Mutations in a minibinder against a bacterial HEPN domain-containing protein

This site on a bacterial HEPN domain-containing protein poses a problem of mixed chemistry. Its largely helical surface sets nonpolar side chains and glycines among serines, lysines, arginines and an aspartate, so a binder must cover hydrophobic surface without stripping water from polar groups that then find no partner.

Target sequence: MPANLLIVKAKRFIQSANVLEKDGDYDSAASRLYYAMFFIAQVLLDTKSIAYSSHKAVISGFGQHFVKTGEFDPRFHRALISGFGRRQLGDYAVESGLQRSDIEAMRKDVEAFLASAQEWVKQAS

Starting binder sequence, 66 residues: NRAEIRHRIRRLRLDIPLLKRFAYDDDGEEDDGGGEAEQLKAFLIEFYETDAREYRAEIRELQALL

Predicted starting complex, target first:
């Protein structure tokens, strides 16, 4: 998928998460925020001509190629791992225990990640 | 407030095993990472050790506020 379309999709997922949060559906909001971050990681890897076929490989590759290098804040890598793991646990648990404050903290990370990624893409072009 | 502090401690305690599992678990679907798989695993383990140490320190600080 073209990088511009992935950024548009990431933005749509963030907006969807806002609606779900207002509705009190915190599990769905968290899922949308995770996918937004995942799309952003794919965009960044694409700027270095790197693509992976699994979630773990995308997250690990972002860490190696953008965080280990000092180009992106480690907080974004932690947010991706947490979101990925939370999704997997949610499949087996009846209640996730997520509260509105958790979604708001996650959204702050995702919005910061998006802003950093858009600046990266702008400077790389 | 104390309820927010307790919730933050709970979230940190839940996150540490997620970070560990991500770094150490072999999900069996090793694919297009190329020949980088060993290098990525070493990086993830180092990253986990740093993060877990920081999270455990934060838990101790928060507990002292209760």

All interfaces here are computer models, and every effect on binding is predicted from them rather than measured.

Initially, binder helix 1 runs from His7, beside target Asp102, to Phe22, which rests against target Lys56, Ile59, Ile81 and Phe84. An acidic loop follows, and helix 2 lies across target Ser60, Gln64, His77 and Arg78. Each step mutates the incumbent, meaning the best design so far, and is compared with it. Target residues are always identified as such; all others are the binder's.

1. With p.Leu18His and p.Phe22Leu in helix 1, predicted affinity falls sharply. In the incumbent, Leu18 covers target Gly85 and Leu89, while Phe22 occupies the nonpolar patch around target Ile81 and Phe84. The variant cannot be placed reliably, so its contacts are unknown. Poorer hydrophobic packing is a plausible cause, but either mutation could be responsible.

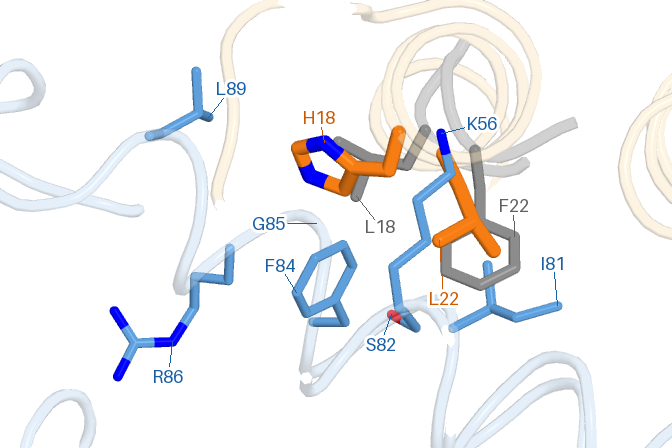
The p.Leu18His and p.Phe22Leu sites with target Ile81, Phe84, Gly85 and Leu89; close-ups show old side chains in gray, new ones in orange and target residues in blue. Throughout, dashed lines are the polar contacts of just the one model drawn; the text goes by what most predictions agree on, which may be fewer bonds.

2. The pair p.Phe22Asp and p.Leu44Ser sends computed binding down. Asp22 keeps the backbone hydrogen bond to target Lys56 but packs only against target Ile81, and a carboxylate probably suits this nonpolar patch poorly. In helix 2, Ser44 hydrogen-bonds to target Ser60, which leucine had packed against. Neither mutation is kept.

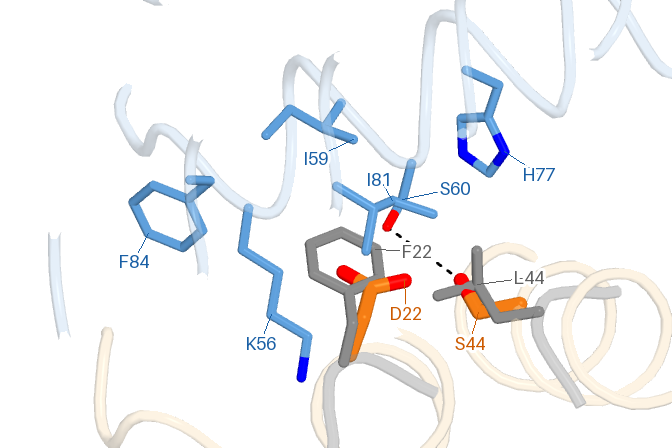
Mutations p.Phe22Asp and p.Leu44Ser beside target Lys56, Ser60, Ile81 and Phe84.

3. On introducing p.Leu19Phe, predicted affinity rises. Leu19 in helix 1 meets only target Ile81, whereas phenylalanine also reaches target Arg78. An aromatic ring can lie favorably along an arginine, which may help here, although the loop also changes as Asp32 lets go of target Ser53. This variant becomes the incumbent.

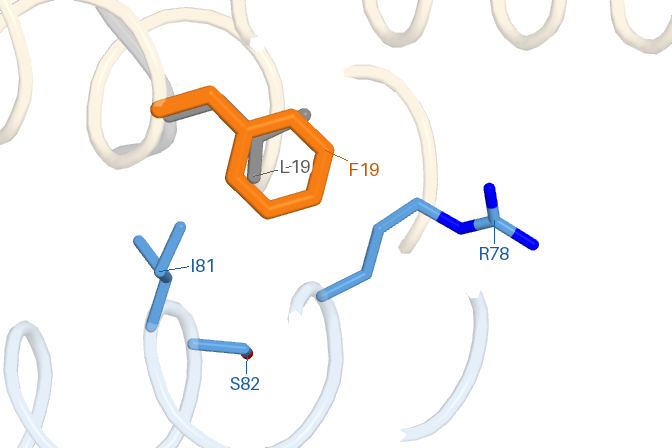
The p.Leu19Phe site with target Arg78, Ile81 and Ser82.

4. When p.Phe22Tyr is combined with p.Phe47Val, computed binding goes down. Tyr22 preserves the ring's packing and adds hydrogen bonds to target Lys56 and Ser60. In helix 2, Phe47 spans target Gly63, Val67, Lys68 and His77, of which valine retains only the histidine. That shrinkage seems the likelier cause, though a cost of burying the tyrosine hydroxyl cannot be excluded.

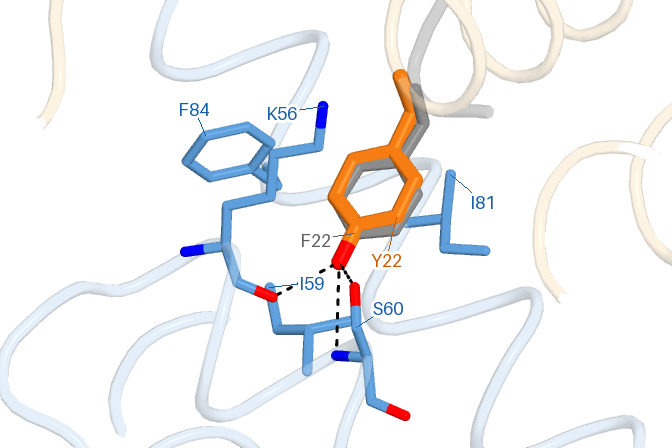
Mutation p.Phe22Tyr among target Lys56, Ile59, Ser60, Ile81 and Phe84.

5. The loop mutation p.Asp25Trp makes predicted affinity fall. Tryptophan maintains the backbone hydrogen bond to target Lys56 and gains packing against target Phe84 and Gln88, while Arg11 loses a hydrogen bond to the backbone of target Ser96. These contacts do not clearly explain the decline, and Asp25 stays.

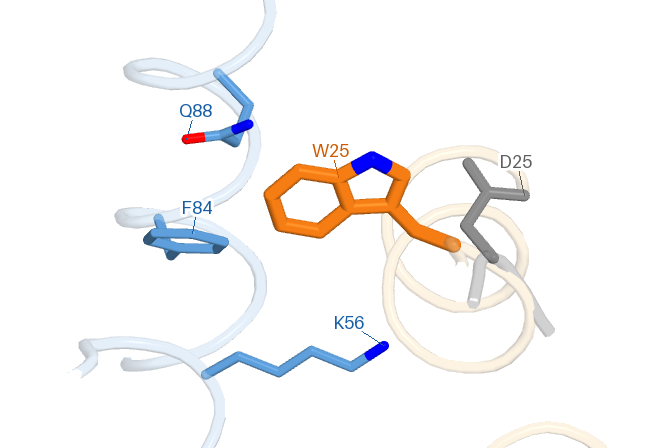
A view of p.Asp25Trp with target Lys56, Phe84 and Gln88.

6. With p.Glu29Leu and p.Asp31Val, both in the loop, computed binding goes up. Neither acid has a stable partner in the incumbent, whereas Leu29 lies against target Lys56 and Val31 against target Tyr52. The backbone of Gly28 also gains a hydrogen bond to target Ser54. Nonpolar contact with the lysine's hydrocarbon stem and the tyrosine ring may settle the loop, and the pair is carried forward.

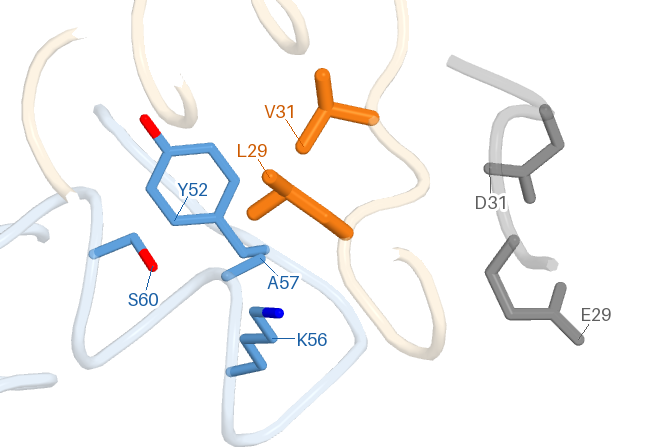
Mutations p.Glu29Leu and p.Asp31Val near target Tyr52 and Lys56, with the old binder laid onto the new pose.

7. After p.Phe19Val and p.Asp25Asn, predicted affinity is essentially unchanged. Val19 touches target Ile81 but not target Arg78, and Asn25 preserves the backbone bond to target Lys56. A new hydrogen bond from Tyr55 to target Arg78 may offset the missing ring, which appears dispensable in this combination. The incumbent is retained.

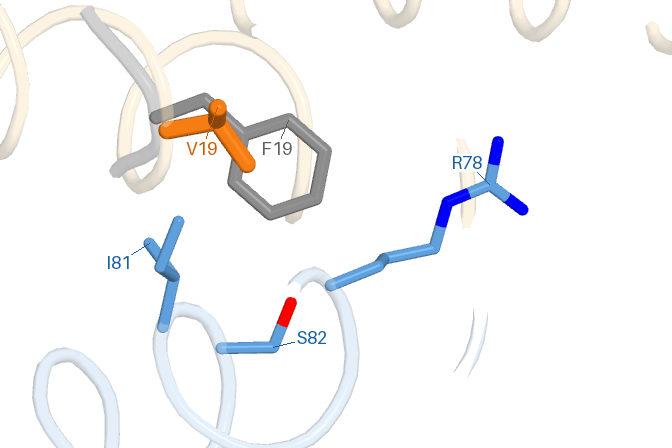
Mutation p.Phe19Val beside target Arg78, Ile81 and Ser82.

8. Together, p.Asp27Asn and p.Gln39Met leave computed binding about level. Loop residue 27 only grazes target Lys56 in either form. Met39 in helix 2 packs against target Gln64, which glutamine merely brushed, but this contact seems to add little. Neither mutation is adopted.

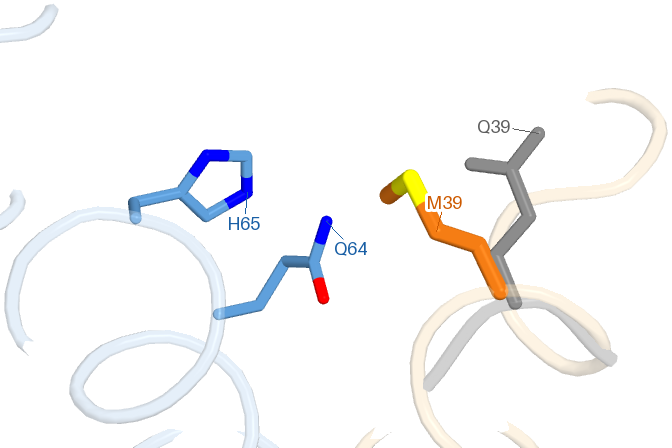
The p.Gln39Met site with target Gln64 and His65.

9. This step introduces p.Phe19Asp and p.Phe47Gln, and predicted affinity falls. Asp19 keeps target Ile81 but loses target Arg78, forming no salt bridge despite its opposite charge. Gln47 stays on target His77 and gives up target Val67 and Pro74. Replacing both rings with polar groups probably leaves nonpolar surface uncovered, though their shares cannot be separated.

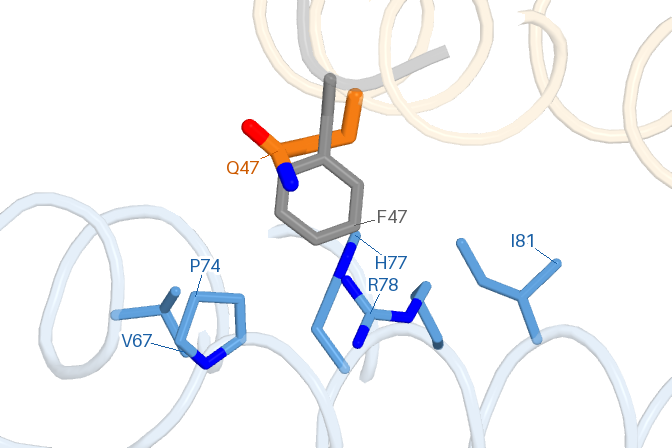
Mutation p.Phe47Gln among target Val67, Pro74, His77, Arg78 and Ile81.

10. For p.Leu29Met with p.Val31Trp, computed binding goes down. Methionine still rests on target Lys56, but residue 31 moves from target Tyr52 to target Ala57. The backbone bond to target Ser54 passes from Gly28 to Glu30, and Asp32 takes over the tyrosine contact. The bulky indole may push the loop into a less favorable arrangement.

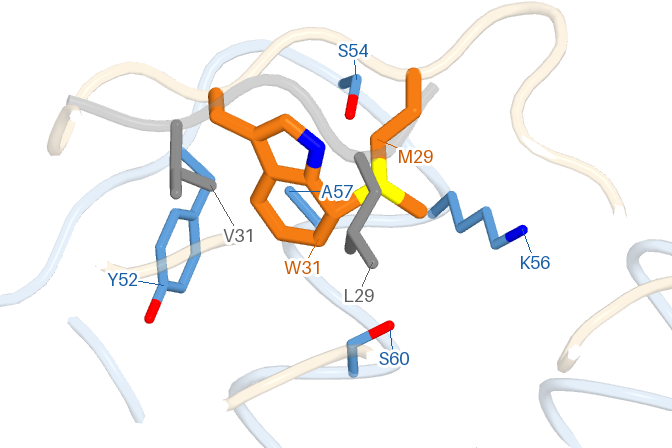
Mutations p.Leu29Met and p.Val31Trp with target Tyr52, Ser54, Lys56 and Ala57.

11. With p.Phe22Lys alone, predicted affinity falls steeply. No dependable bound arrangement emerges for the variant. The phenylalanine it replaces sits against target Lys56, Ile59, Ile81 and Phe84, so lysine would presumably both remove the ring's packing and bring a positive charge into a hydrophobic patch beside another lysine.

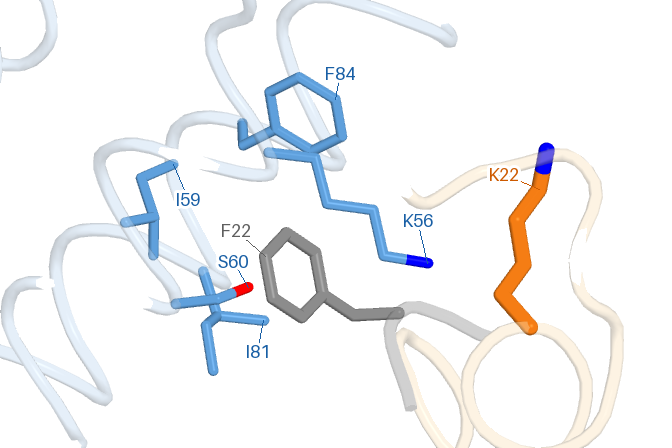
Mutation p.Phe22Lys near target Lys56, Ile59, Ile81 and Phe84, with the variant laid onto the earlier design's pose.

12. When helix 1 receives p.His7Arg and p.Arg11Gln, predicted affinity rises. Arg7 forms a salt bridge with target Asp102 in place of histidine's hydrogen bond, and packs against target Ser101. Gln11 only skims target Arg86, but removes the positive charge that Arg11 held near it. Salt bridges also appear from Arg10 to target Asp102 and from Glu54 to target Arg78. Better charge matching is the likely explanation, and both mutations join the incumbent.

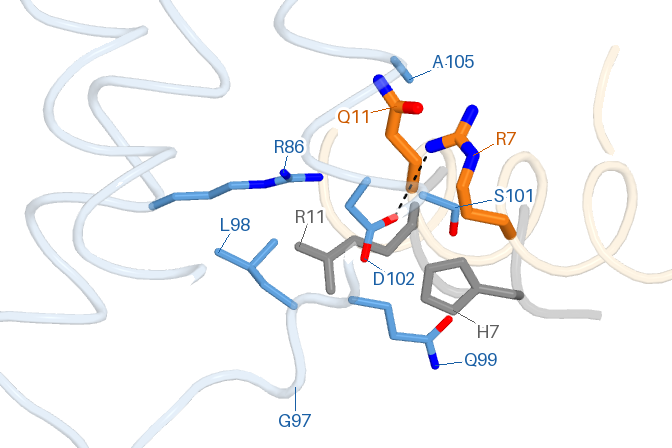
Mutations p.His7Arg and p.Arg11Gln with target Arg86, Gln99, Ser101 and Asp102.

13. Adding p.Gln11Lys and p.Glu30Asp brings computed binding down. Lys11 makes only glancing contact with target Ser82, and residue 30 has no lasting partner before or after. The salt bridges of Arg10 and Glu54 disappear. Restoring a positive charge in the neighborhood of target Arg86 may be responsible, although the lysine is not tested alone.

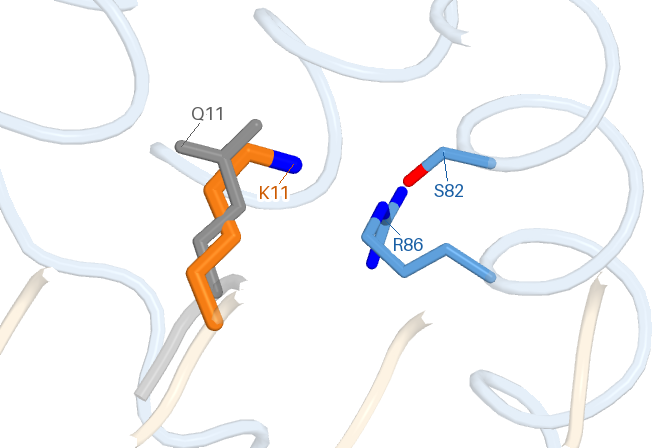
The p.Gln11Lys site with target Ser82 and Arg86.

14. Under the single mutation p.Phe22Gln, computed binding goes down by a large margin. Glutamine retains the backbone bond to target Lys56 and still meets target Ile81 and Phe84, but no longer packs against target Lys56 or Ile59. A flexible polar amide apparently cannot replace the broad nonpolar face of the ring.

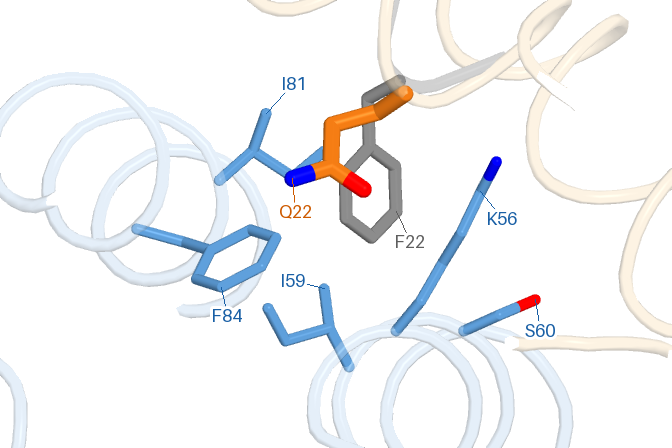
Mutation p.Phe22Gln among target Lys56, Ile59, Ile81 and Phe84.

15. The combination of p.Arg10His and p.Phe22Leu makes predicted affinity fall heavily. His10 forfeits the salt bridge to target Asp102. Leu22 contacts target Lys56, Ile81 and Phe84 but stops short of target Ile59. Taken with step 1, this suggests that hydrophobicity without the ring's reach is insufficient, though leucine is accompanied by another mutation both times.

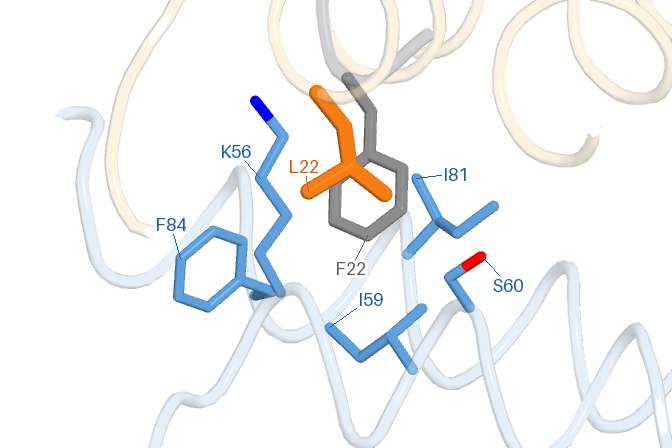
A view of p.Phe22Leu with target Lys56, Ile59, Ile81 and Phe84.

16. With p.Arg7Gln and p.Gly28Ser, computed binding goes down. Gln7 hydrogen-bonds to target Ser101 but cannot keep the salt bridge to target Asp102. Ser28 loses glycine's backbone bond to target Ser54, perhaps because the loop needs a conformation that glycine adopts more easily. Either loss could account for the result.

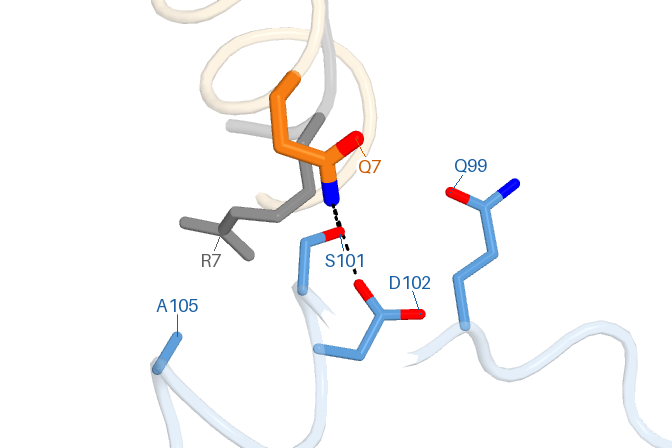
Mutation p.Arg7Gln beside target Gln99, Ser101, Asp102 and Ala105.

17. Helix 2 takes p.Leu40Tyr and p.Asp51Glu, and predicted affinity falls. Tyr40 keeps leucine's contacts with target Ser60 and Gln64, packs more widely, and hydrogen-bonds to target Tyr52 and His65. Glu51 preserves the salt bridge to target Arg78. The direct contacts do not explain the decline, but displacement of neighbors might: Glu36 leaves target Tyr52, and Glu54 loses its bridge to target Arg78.

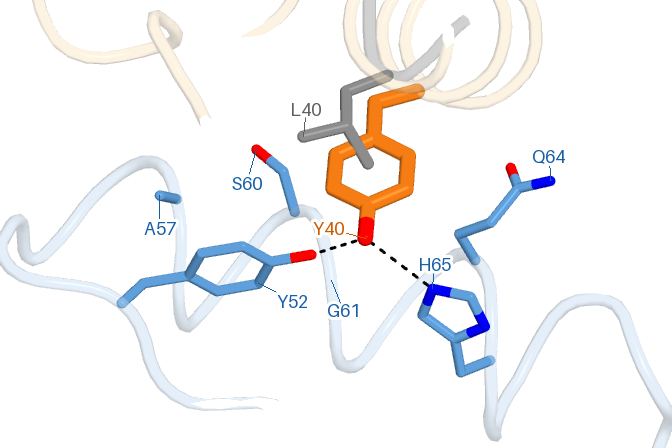
The p.Leu40Tyr site with target Tyr52, Ser60, Gly61, Gln64 and His65.

18. At the same positions, p.Leu40Met and p.Asp51Ser send computed binding up. Met40 keeps target Ser60 and exchanges target Gln64 for target Tyr52. Ser51 replaces a salt bridge to target Arg78 with a hydrogen bond, while Glu54 still pairs with that arginine. Phe47 gains contact with target Pro74, Arg78 and Ile81, although some packing is lost elsewhere. A flexible methionine and a small serine may let helix 2 seat better, and they are carried forward together.

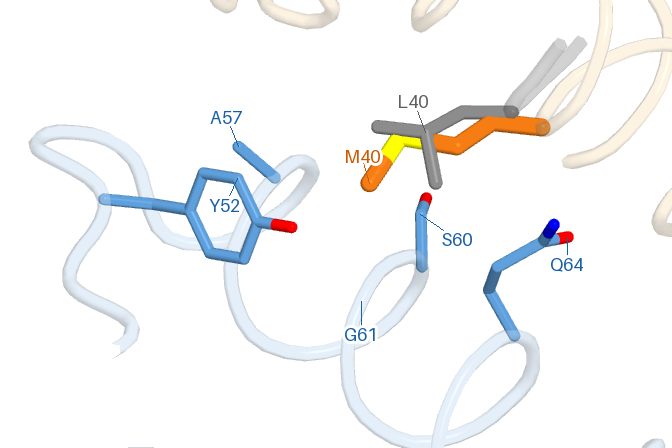
Mutation p.Leu40Met with target Tyr52, Ala57, Ser60 and Gln64.

19. Following p.Asp27Lys, predicted affinity holds roughly steady. Either side chain makes only marginal contact with target Lys56. Indifference to a charge reversal, as to the amide in step 8, suggests that this loop position mostly faces solvent. The incumbent stands.

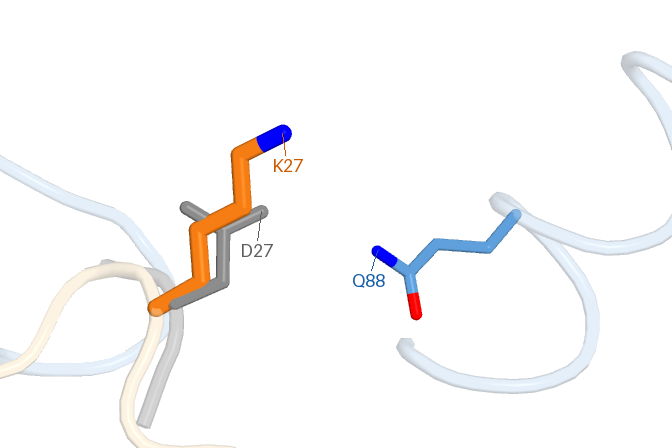
The p.Asp27Lys site with target Gln88.

The best design overall is the incumbent from step 18, with predicted affinity far above that of the start. It carries p.His7Arg, p.Arg11Gln, p.Leu19Phe, p.Glu29Leu, p.Asp31Val, p.Leu40Met and p.Asp51Ser, and its interface is modelled with confidence.

Final binder sequence: NRAEIRRRIRQLRLDIPLFKRFAYDDDGLEVDGGGEAEQMKAFLIEFYETSAREYRAEIRELQALL

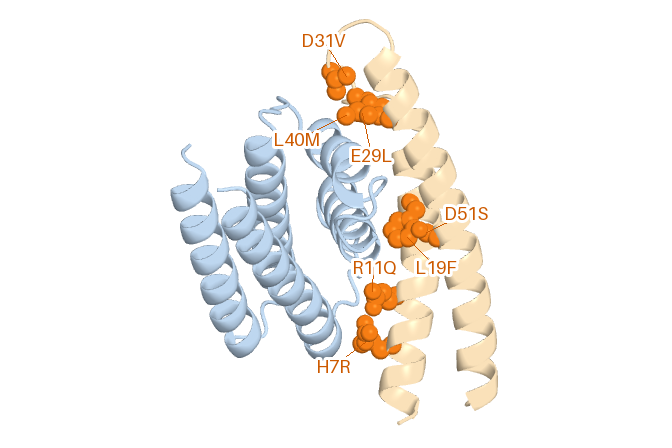
The whole final complex, with the target in pale blue, the binder in pale orange and side chains that differ from the start as orange spheres.

Against this target, the predictions most clearly favor phenylalanine at binder position 22, set against target Lys56, Ile59, Ile81 and Phe84. Lysine or glutamine there is enough to cause a large drop in computed binding, and every variant with leucine, aspartate or tyrosine also fares worse, though each has a second mutation. Phe47 appears to provide another anchor around target His77, judging from paired mutations. Phe19, over target Arg78 and Ile81, is preferred to leucine, although valine is tolerated alongside Asn25.

Around this aromatic core, the predictions favor charges matched to their surroundings: arginines at positions 7 and 10 facing target Asp102, a neutral residue at position 11 near target Arg86, and Ser51 with Glu54 at target Arg78. They also favor moderately sized nonpolar side chains, with Leu29 on target Lys56 and both Val31 and Met40 on target Tyr52, along with Gly28 bonding through its backbone to target Ser54. Most of these preferences rest on paired mutations, while positions 27 and 39 appear permissive. The models argue against small or polar replacements for Phe22 and Phe47, positive charge at position 11, and bulky aromatics at positions 25, 31 and 40, where new contacts come with lower predicted affinity.